Swaps in a minibinder against a secreted Fusarium protein

The surface covered by the binder on this secreted Fusarium protein had two parts: an extended, largely hydrophobic strand near the amino terminus, and a helical face where aromatic side chains lay among charged ones.

The target sequence: MRFTGITAVFLAALVTDHVHANERCTNQLTNDWSRRYEAWSNSWVPNVDAVCGNLWSNLGQYPECAGVNDQYCGYDNGGSSLVWAFTTGSGCEARSVMDSWYWATKNQWGNIDCRQG

The starting minibinder, 94 residues long: GPKKSYTVRLEVTVSYLDEDGNVEFEGPPRVQTFEVEAESEEEIIEFILDNPFEIAAALYSGEKITGLDPEALPKPPPPNIPYLVTITIEIEEN

This is the structural model for those sequences.
Amino acid sequence: MRFTGITAVFLAALVTDHVHANERCTNQLTNDWSRRYEAWSNSWVPNVDAVCGNLWSNLGQYPECAGVNDQYCGYDNGGSSLVWAFTTGSGCEARSVMDSWYWATKNQWGNIDCRQG
Amino acid sequence: GPKKSYTVRLEVTVSYLDEDGNVEFEGPPRVQTFEVEAESEEEIIEFILDNPFEIAAALYSGEKITGLDPEALPKPPPPNIPYLVTITIEIEEN
Repeated sequence: MRFTGITAVFLAALVTDHVHANERCTNQLTNDWSRRYEAWSNSWVPNVDAVCGNLWSNLGQYPECAGVNDQYCGYDNGGSSLVWAFTTGSGCEARSVMDSWYWATKNQWGNIDCRQG
Repeated sequence: GPKKSYTVRLEVTVSYLDEDGNVEFEGPPRVQTFEVEAESEEEIIEFILDNPFEIAAALYSGEKITGLDPEALPKPPPPNIPYLVTITIEIEEN
């Protein structure tokens, strides 16, 4: 029985000088220990249940973002956008939320920027 | 040649780079273990290393790898900031 272990590193770089400038995300402390994130897509998401599942799964990989309440993921009231909203521990960083979004949406319906200023 | 059964463990980490090329943020490792039939370990390694960004997309979107077909892998999102994909491959013949 043979065991093989290999590690390799690959770079994904911008092909153009486009800068990610979209925000579509709010990030606010609700108290000393809780933080509210609300994010939304720039367009209609046809497979919203699958994308929402991936969003929660990715967010849950960050220990500091585990344990959400007042959560919602689905279409907005008008049915035109995916909305992803939740309250979590104040230590859940904006970049964790942004990383979760990028891979779950495959950058198809706009990226988000949840950082404050 | 004849196909053999292998157990493959992949670990993928994505690290985001700042303007100076330093790692600014590293996502948590994503891990997937799957079984596949292949003629050799080299065939498995080649499949993974020829498709590193598709492999990252699969592990980070929770899509299961079921074989060595590059067309079955998800398309990676276009990068909007530079990042590194680190892939660790562990293979054991069953």

All structures and changes in binding here came from computation, and none was measured. Each variant was made from the parent sequence, meaning the best design up to that point, and swaps always refer to the binder.

Variant P28A+T88D behaved in the prediction as an improved binder and became the parent sequence. In a binder loop, Ala28 kept proline's packing against target Gln61 and Tyr62 and added a backbone hydrogen bond to Tyr62, perhaps because the backbone was freer. On the fourth strand, Asp88 kept the hydrogen bond to target Thr7 and also packed against it. Either swap could have been responsible.

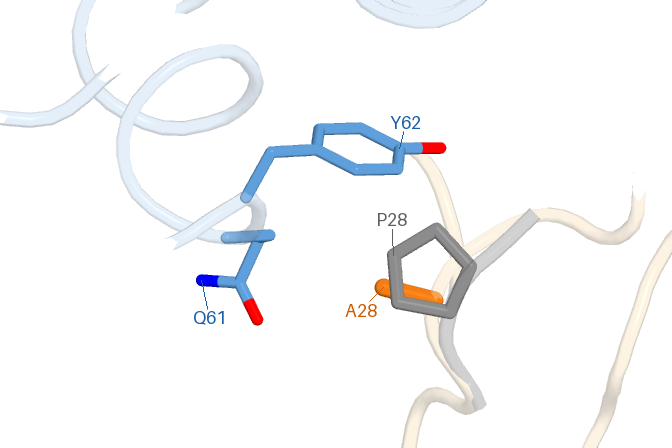
P28A beside target Gln61 and Tyr62, with the old side chain gray, the new one orange and target residues blue. The close-ups each come from a single predicted structure, whose polar contacts are dashed; the discussion ignores those that don't recur across predictions.

With R30K+I45V applied, predicted binding was greatly reduced, and no reliable complex emerged. Binder Arg30, on the third strand, had lain against target Gln61 and paired with Asp99, while Ile45 in the first helix had touched target Ile6. Both swaps preserved the general chemistry, so lost reach may have mattered.

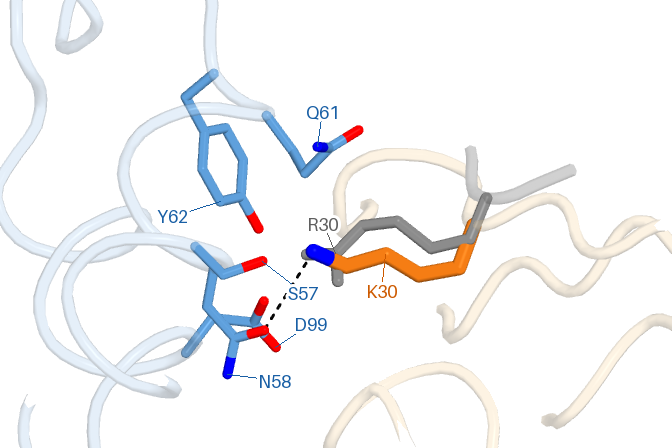
R30K with target Asn58, Gln61, Tyr62 and Asp99.

Versus the parent sequence, P79D+T86D was predicted to bind about equally well and was not kept. Binder loop residue Pro79 had rested on target Ala12 and Leu14, whereas aspartate only grazed Tyr102. On the fourth strand, Asp86 met target Val9 as threonine had. The proline's contacts seemed dispensable.

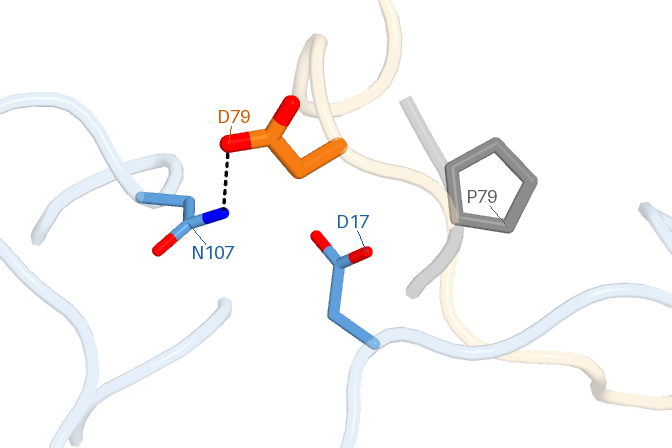
P79D with target Asp17 and Asn107, the old binder laid onto the new pose.

With G27W+E92G in place, the binder was predicted to underperform the parent sequence. Trp27 spread from its loop across target Asn58, Tyr62, Asp99, Ser100 and Trp103, where glycine had hardly reached Tyr62. However, binder Phe25 left target Arg95 and binder Tyr16 lost its hydrogen bond to target Asp99, suggesting that the bulky ring displaced useful contacts. On the fourth strand, Gly92 also gave up packing against target Met1.

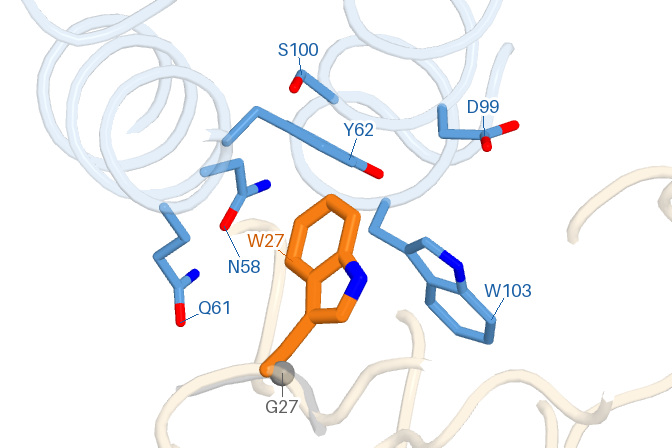
G27W with target Asn58, Tyr62, Asp99 and Trp103, the old binder laid onto the new pose.

With F25D+A28Q, the modelled binder appeared to bind less tightly. Phe25, on the second strand, had covered target Tyr62, Arg95 and Ser96. Aspartate formed salt bridges to target Arg95 and Arg115 instead, while binder Glu24 lost its own to Arg95. Charge pairing probably made a poor substitute for the ring, although Gln28 also lost the backbone hydrogen bond to target Tyr62.

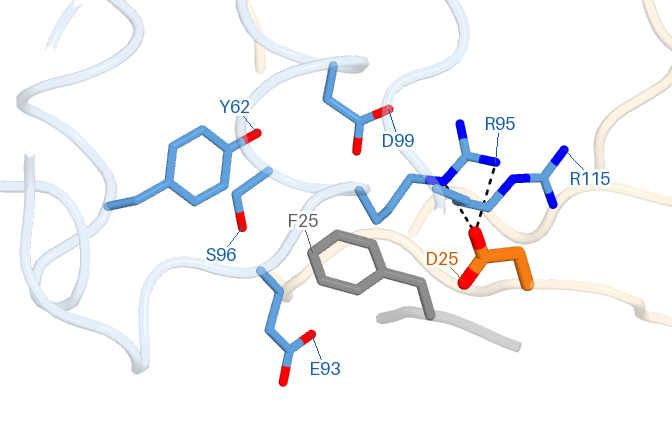
F25D with target Tyr62, Arg95, Ser96 and Arg115.

Variant R30K+P77K+N80L behaved computationally as a badly compromised binder, with no dependable placement on the target. In the loop before the binder's fourth strand, Pro77 had nestled among target Tyr102, Trp103, Lys106 and Asn107, and Asn80 had hydrogen-bonded to target Asn111. This second collapse involving R30K cast suspicion on losing the arginine beside target Gln61 and Asp99, without isolating it.

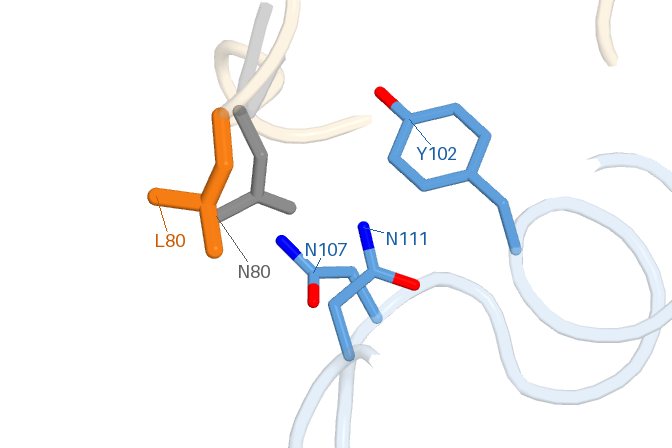
N80L with target Tyr102, Asn107 and Asn111, the variant laid onto the earlier design's pose.

With E24D+A28P+D88T applied, binding was expected to be reduced. Two swaps restored starting residues, removing the backbone hydrogen bond to target Tyr62 and the added packing on Thr7. On the binder's second strand, the shorter Asp24 still paired with target Arg95 but no longer reached Arg115. The result fitted the earlier gain being undone.

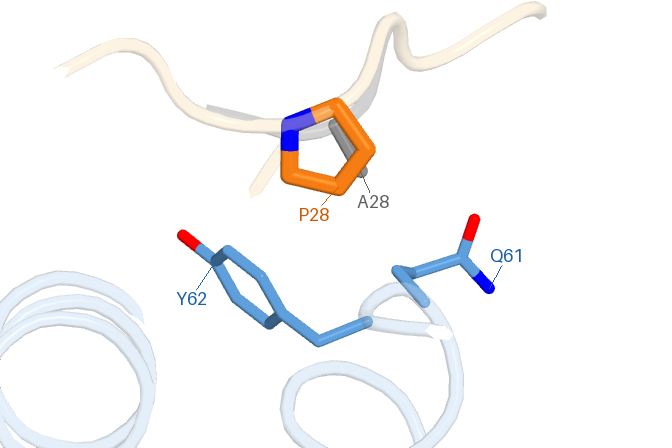
A28P beside target Gln61 and Tyr62.

Versus the parent sequence, P77R+I89V was computed to bind worse. Arg77 made backbone hydrogen bonds to target Tyr102 and Lys106, but of proline's packing it retained only Asn107. Val89 preserved the fourth strand's pairing with target Ile6. The likelier cost was therefore the proline, whose compact ring suited the target's aromatic side chains.

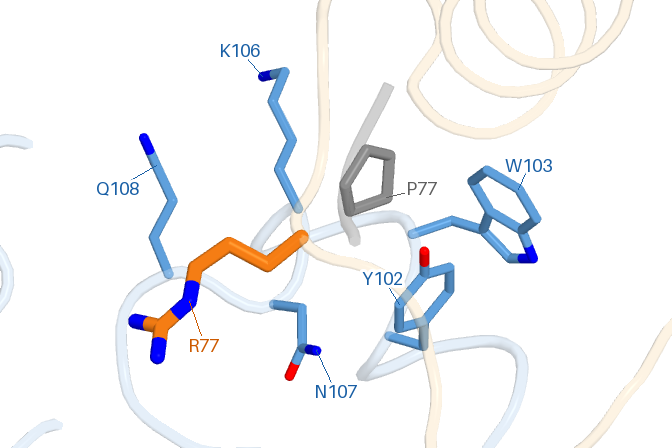
P77R with target Tyr102, Trp103, Lys106 and Asn107.

With E24K+Y83L+I87V in place, the binder fell far below the parent sequence in the prediction. Lys24 put a positive charge beside target Arg95 and Arg115, where glutamate had made salt bridges. On the fourth strand, Leu83 and Val87 lost the backbone hydrogen bonds to target Ala12 and Ala8, respectively. Repulsion and loosened strand pairing could both have contributed.

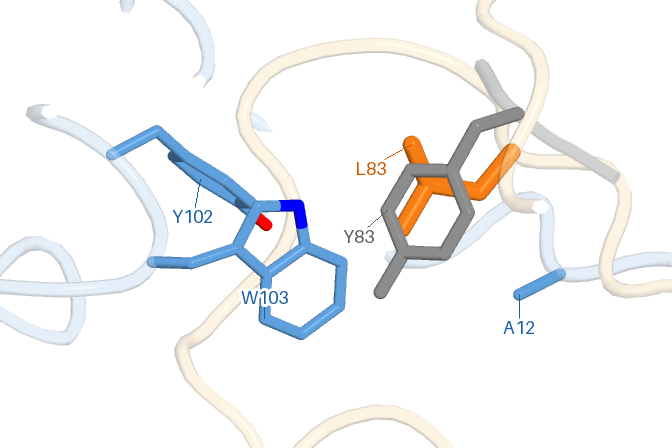
Y83L with target Ala12, Tyr102 and Trp103.

With S61F+P78A, the modelled binder appeared to bind more tightly, and both swaps were carried forward. Ser61, in the second helix, had scarcely reached target Trp103 and Lys106, whereas phenylalanine packed against both. An aromatic ring suits an indole and the aliphatic stem of a lysine, which may explain the gain. Loop residue Ala78 could have helped too, keeping a backbone hydrogen bond to target Tyr102 and adding one to Asn107.

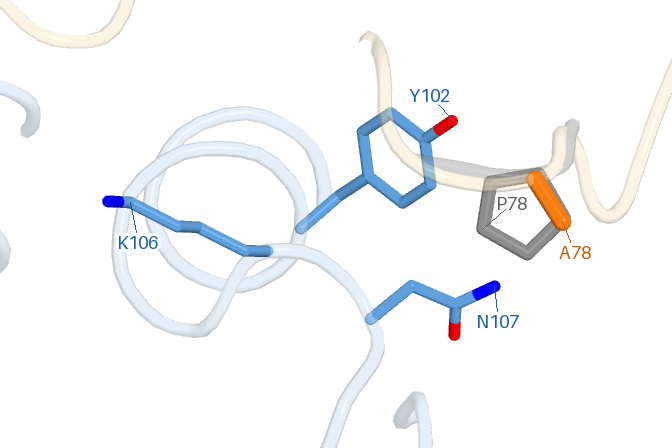
P78A with target Tyr102, Lys106 and Asn107.

Variant E24D+F53I was predicted to behave much like the parent sequence, which stayed unchanged. Asp24 again held target Arg95 and released Arg115. In the second helix, Ile53 touched only target Ala12, where phenylalanine had also covered Phe10 and Leu11. Neither the extra salt bridge nor the broader packing seemed essential.

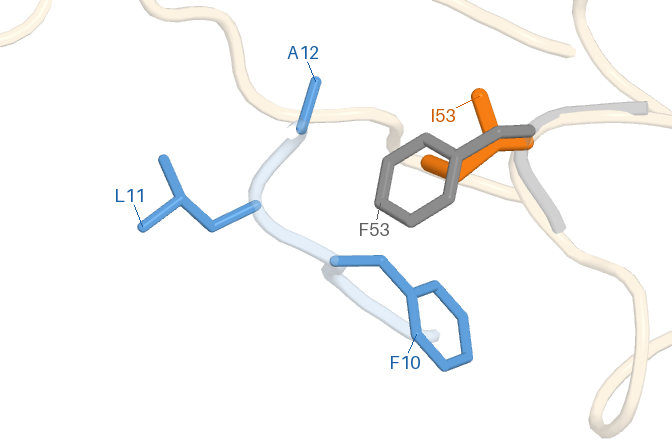
F53I with target Phe10, Leu11 and Ala12.

With F53L+V85I applied, computed binding was roughly maintained, and the swaps were set aside. Leu53 only brushed target Ala12, again suggesting that the ring was optional there. On the fourth strand, Ile85 kept valine's main-chain hydrogen bond with target Phe10, as suits an exchange between beta-branched residues.

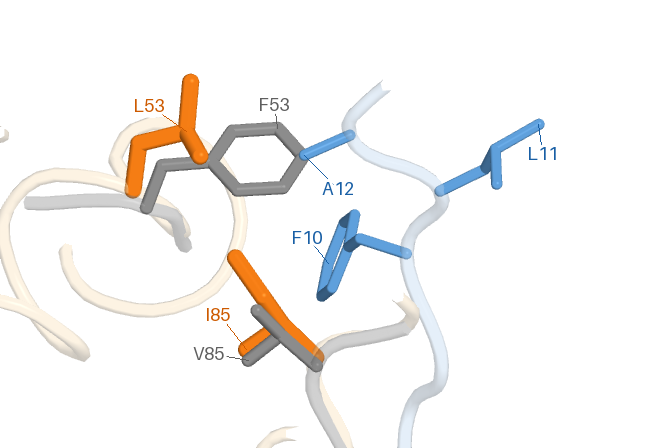
V85I and F53L with target Phe10, Leu11 and Ala12.

Versus the parent sequence, F25G+D88T was predicted to bind far worse. Glycine left almost nothing of the ring's contact with target Tyr62, Arg95 and Ser96, and binder Val14 came away from target Trp103. Thr88 still hydrogen-bonded to target Thr7. Losing Phe25 was the more plausible cause, through both missing packing and a floppier strand.

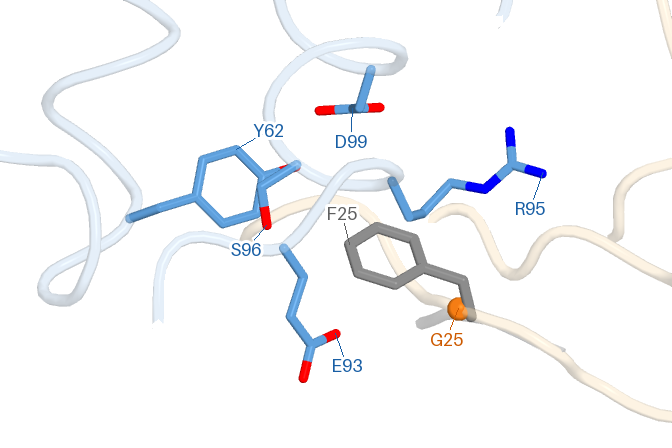
F25G with target Tyr62, Arg95, Ser96 and Asp99.

With F25M+I45K+L84V in place, the binder was computed to underperform the parent sequence by a wide margin. Met25 held target Arg95 and Ser96 but lost Tyr62. Binder position 45 moved from target Ile6 to Met1 and Phe3, and position 84, on the fourth strand, from target Val9 and Leu11 to Ala8. The whole binder shifted, taking its Leu49 and Pro52 off target Phe10, so no single swap could be blamed.

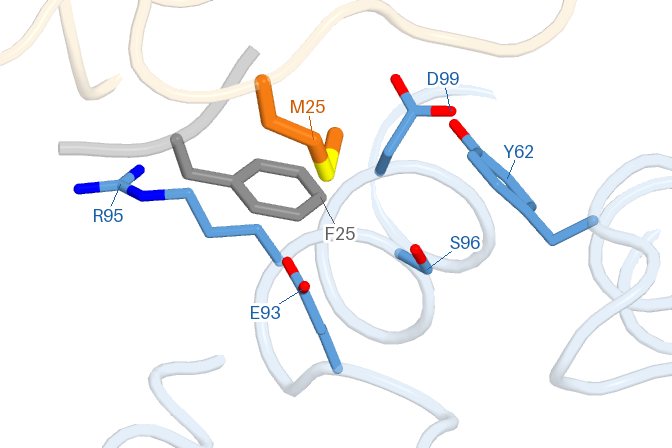
F25M with target Tyr62, Arg95, Ser96 and Asp99.

With A57E+F61W+I91P, the binder appeared in the calculation to bind far less tightly, and its position was uncertain. In the second helix, Ala57 had sat near target Trp103 and Phe61 against it, so a charge and a larger ring may have crowded that site. Proline, lacking an amide hydrogen, may also have disrupted the fourth strand where Ile91 had paired with target Thr4.

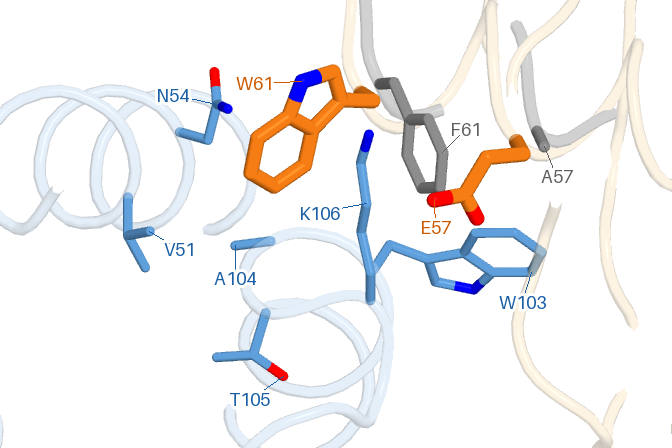
F61W and A57E with target Asn54, Trp103 and Lys106.

Variant F25D+A28P behaved as a severely compromised binder in the prediction, yielding no trustworthy complex. Binder Phe25 and Ala28 had both engaged target Tyr62. In earlier variants, Asp25 had lost the packing on that residue and Pro28 had lacked the hydrogen bond to it, so together they may have undermined this patch.

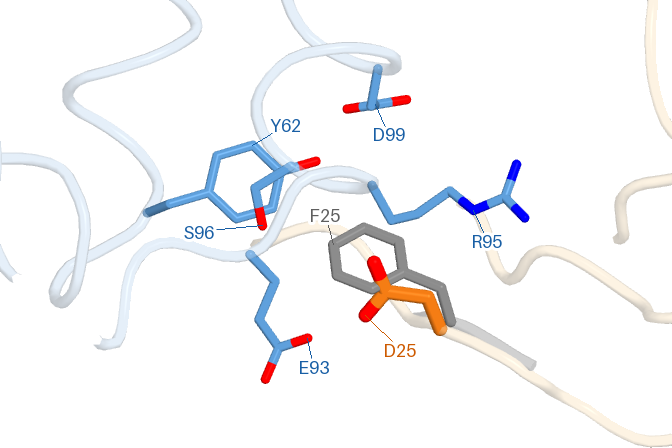
F25D with target Tyr62, Glu93, Arg95, Ser96 and Asp99.

With I81G+L84I+I91V applied, predicted binding was enhanced, and this became the parent sequence. Ile84 kept leucine's contacts with target Val9 and Leu11 and added Phe10, and its beta branch may have favored the strand. Gly81 gave up only marginal loop contacts. Yet Val91 lost the backbone pairing with target Thr4, and binder Tyr16 lost its hydrogen bonds to target Asp99 and Trp103, so the contacts explained the gain only partly.

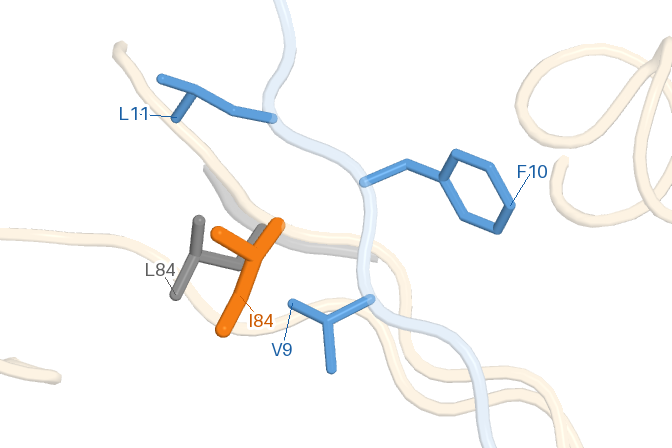
L84I with target Val9, Phe10 and Leu11.

Versus the parent sequence, V85F+V91Y+E93D was expected to bind worse. Along the fourth strand, Phe85 added packing on target Phe10, Tyr91 paired with target Phe3, and Asp93 just reached target Met1. Meanwhile binder Phe53 lost target Phe10, and binder Arg30 its hydrogen bond to target Asn58. Both contacts had seemed dispensable before, leaving no clear explanation.

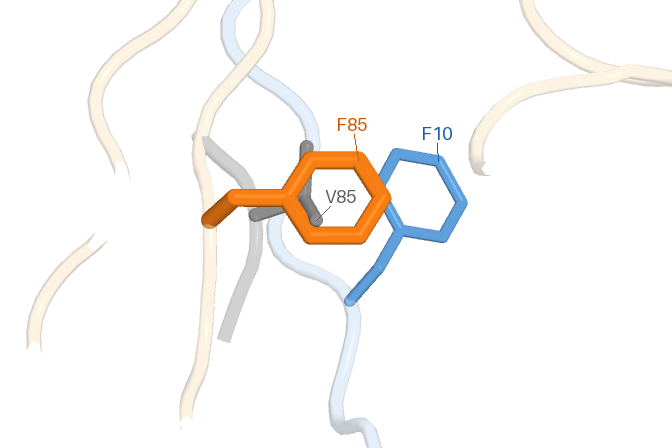
V85F beside target Phe10.

With A28L+E41D in place, the binder was predicted to fall far short of the parent sequence. Leu28 still lay against target Gln61 and Tyr62 but lost alanine's backbone hydrogen bond, and binder Arg30 left target Asn58 and Gln61. In the first helix, Asp41 gained a salt bridge to target Arg2 and a hydrogen bond to Thr4, where glutamate had only skimmed Met1. Bulk at binder position 28 was the more likely problem.

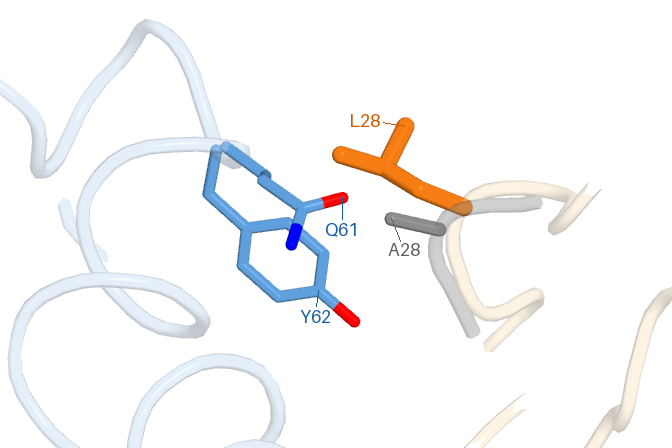
A28L beside target Gln61 and Tyr62.

The best design overall carried P28A+S61F+P78A+I81G+L84I+T88D+I91V. It was predicted to bind far better than the starting design, with a confidently modelled interface.

Its sequence: GPKKSYTVRLEVTVSYLDEDGNVEFEGAPRVQTFEVEAESEEEIIEFILDNPFEIAAALYFGEKITGLDPEALPKPPAPNGPYIVTIDIEVEEN

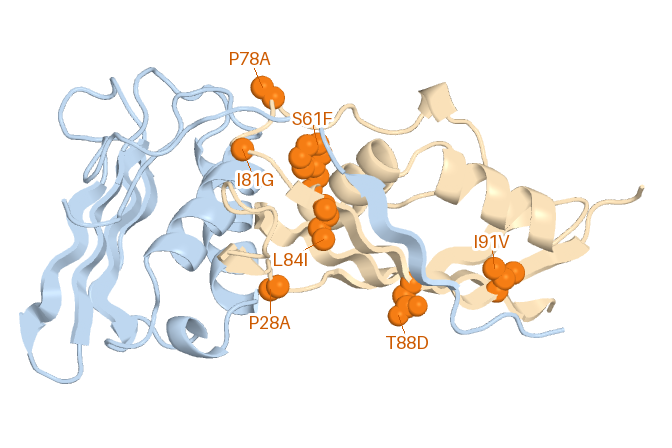
The whole final complex, with the target pale blue, the binder pale orange and side chains that differ from the start as orange spheres.

Taken together, the predictions favored a binder that held both parts of the surface. Along the target's strand, binder Tyr83, Val85, Ile87 and Ile89 paired through the backbone with target Ala12, Phe10, Ala8 and Ile6, respectively. Strand-forming, mostly beta-branched side chains suited this stretch, including Ile84, with the polar Asp88 facing target Thr7. Hydrophobic residues at binder positions 45, 49 and 52 covered the same target strand, and position 53 tolerated aliphatic replacements.

On the helical face, the predictions favored an acid at binder position 24 for target Arg95, phenylalanine at 25 and a small alanine at 28 for target Tyr62, and arginine at 30 beside target Gln61. Binder Tyr60, Phe61 and Pro77 supplied rings around target Trp103, and binder Glu63 paired with target Lys106. Since swaps always came in groups, these preferences remain inferences. The changes to avoid were replacing Phe25, Arg30 or Pro77, placing a positive charge at 24, adding bulk at 27 or 28, and breaking the central strand pairing. Extra contacts elsewhere did not make up for those changes in predicted binding.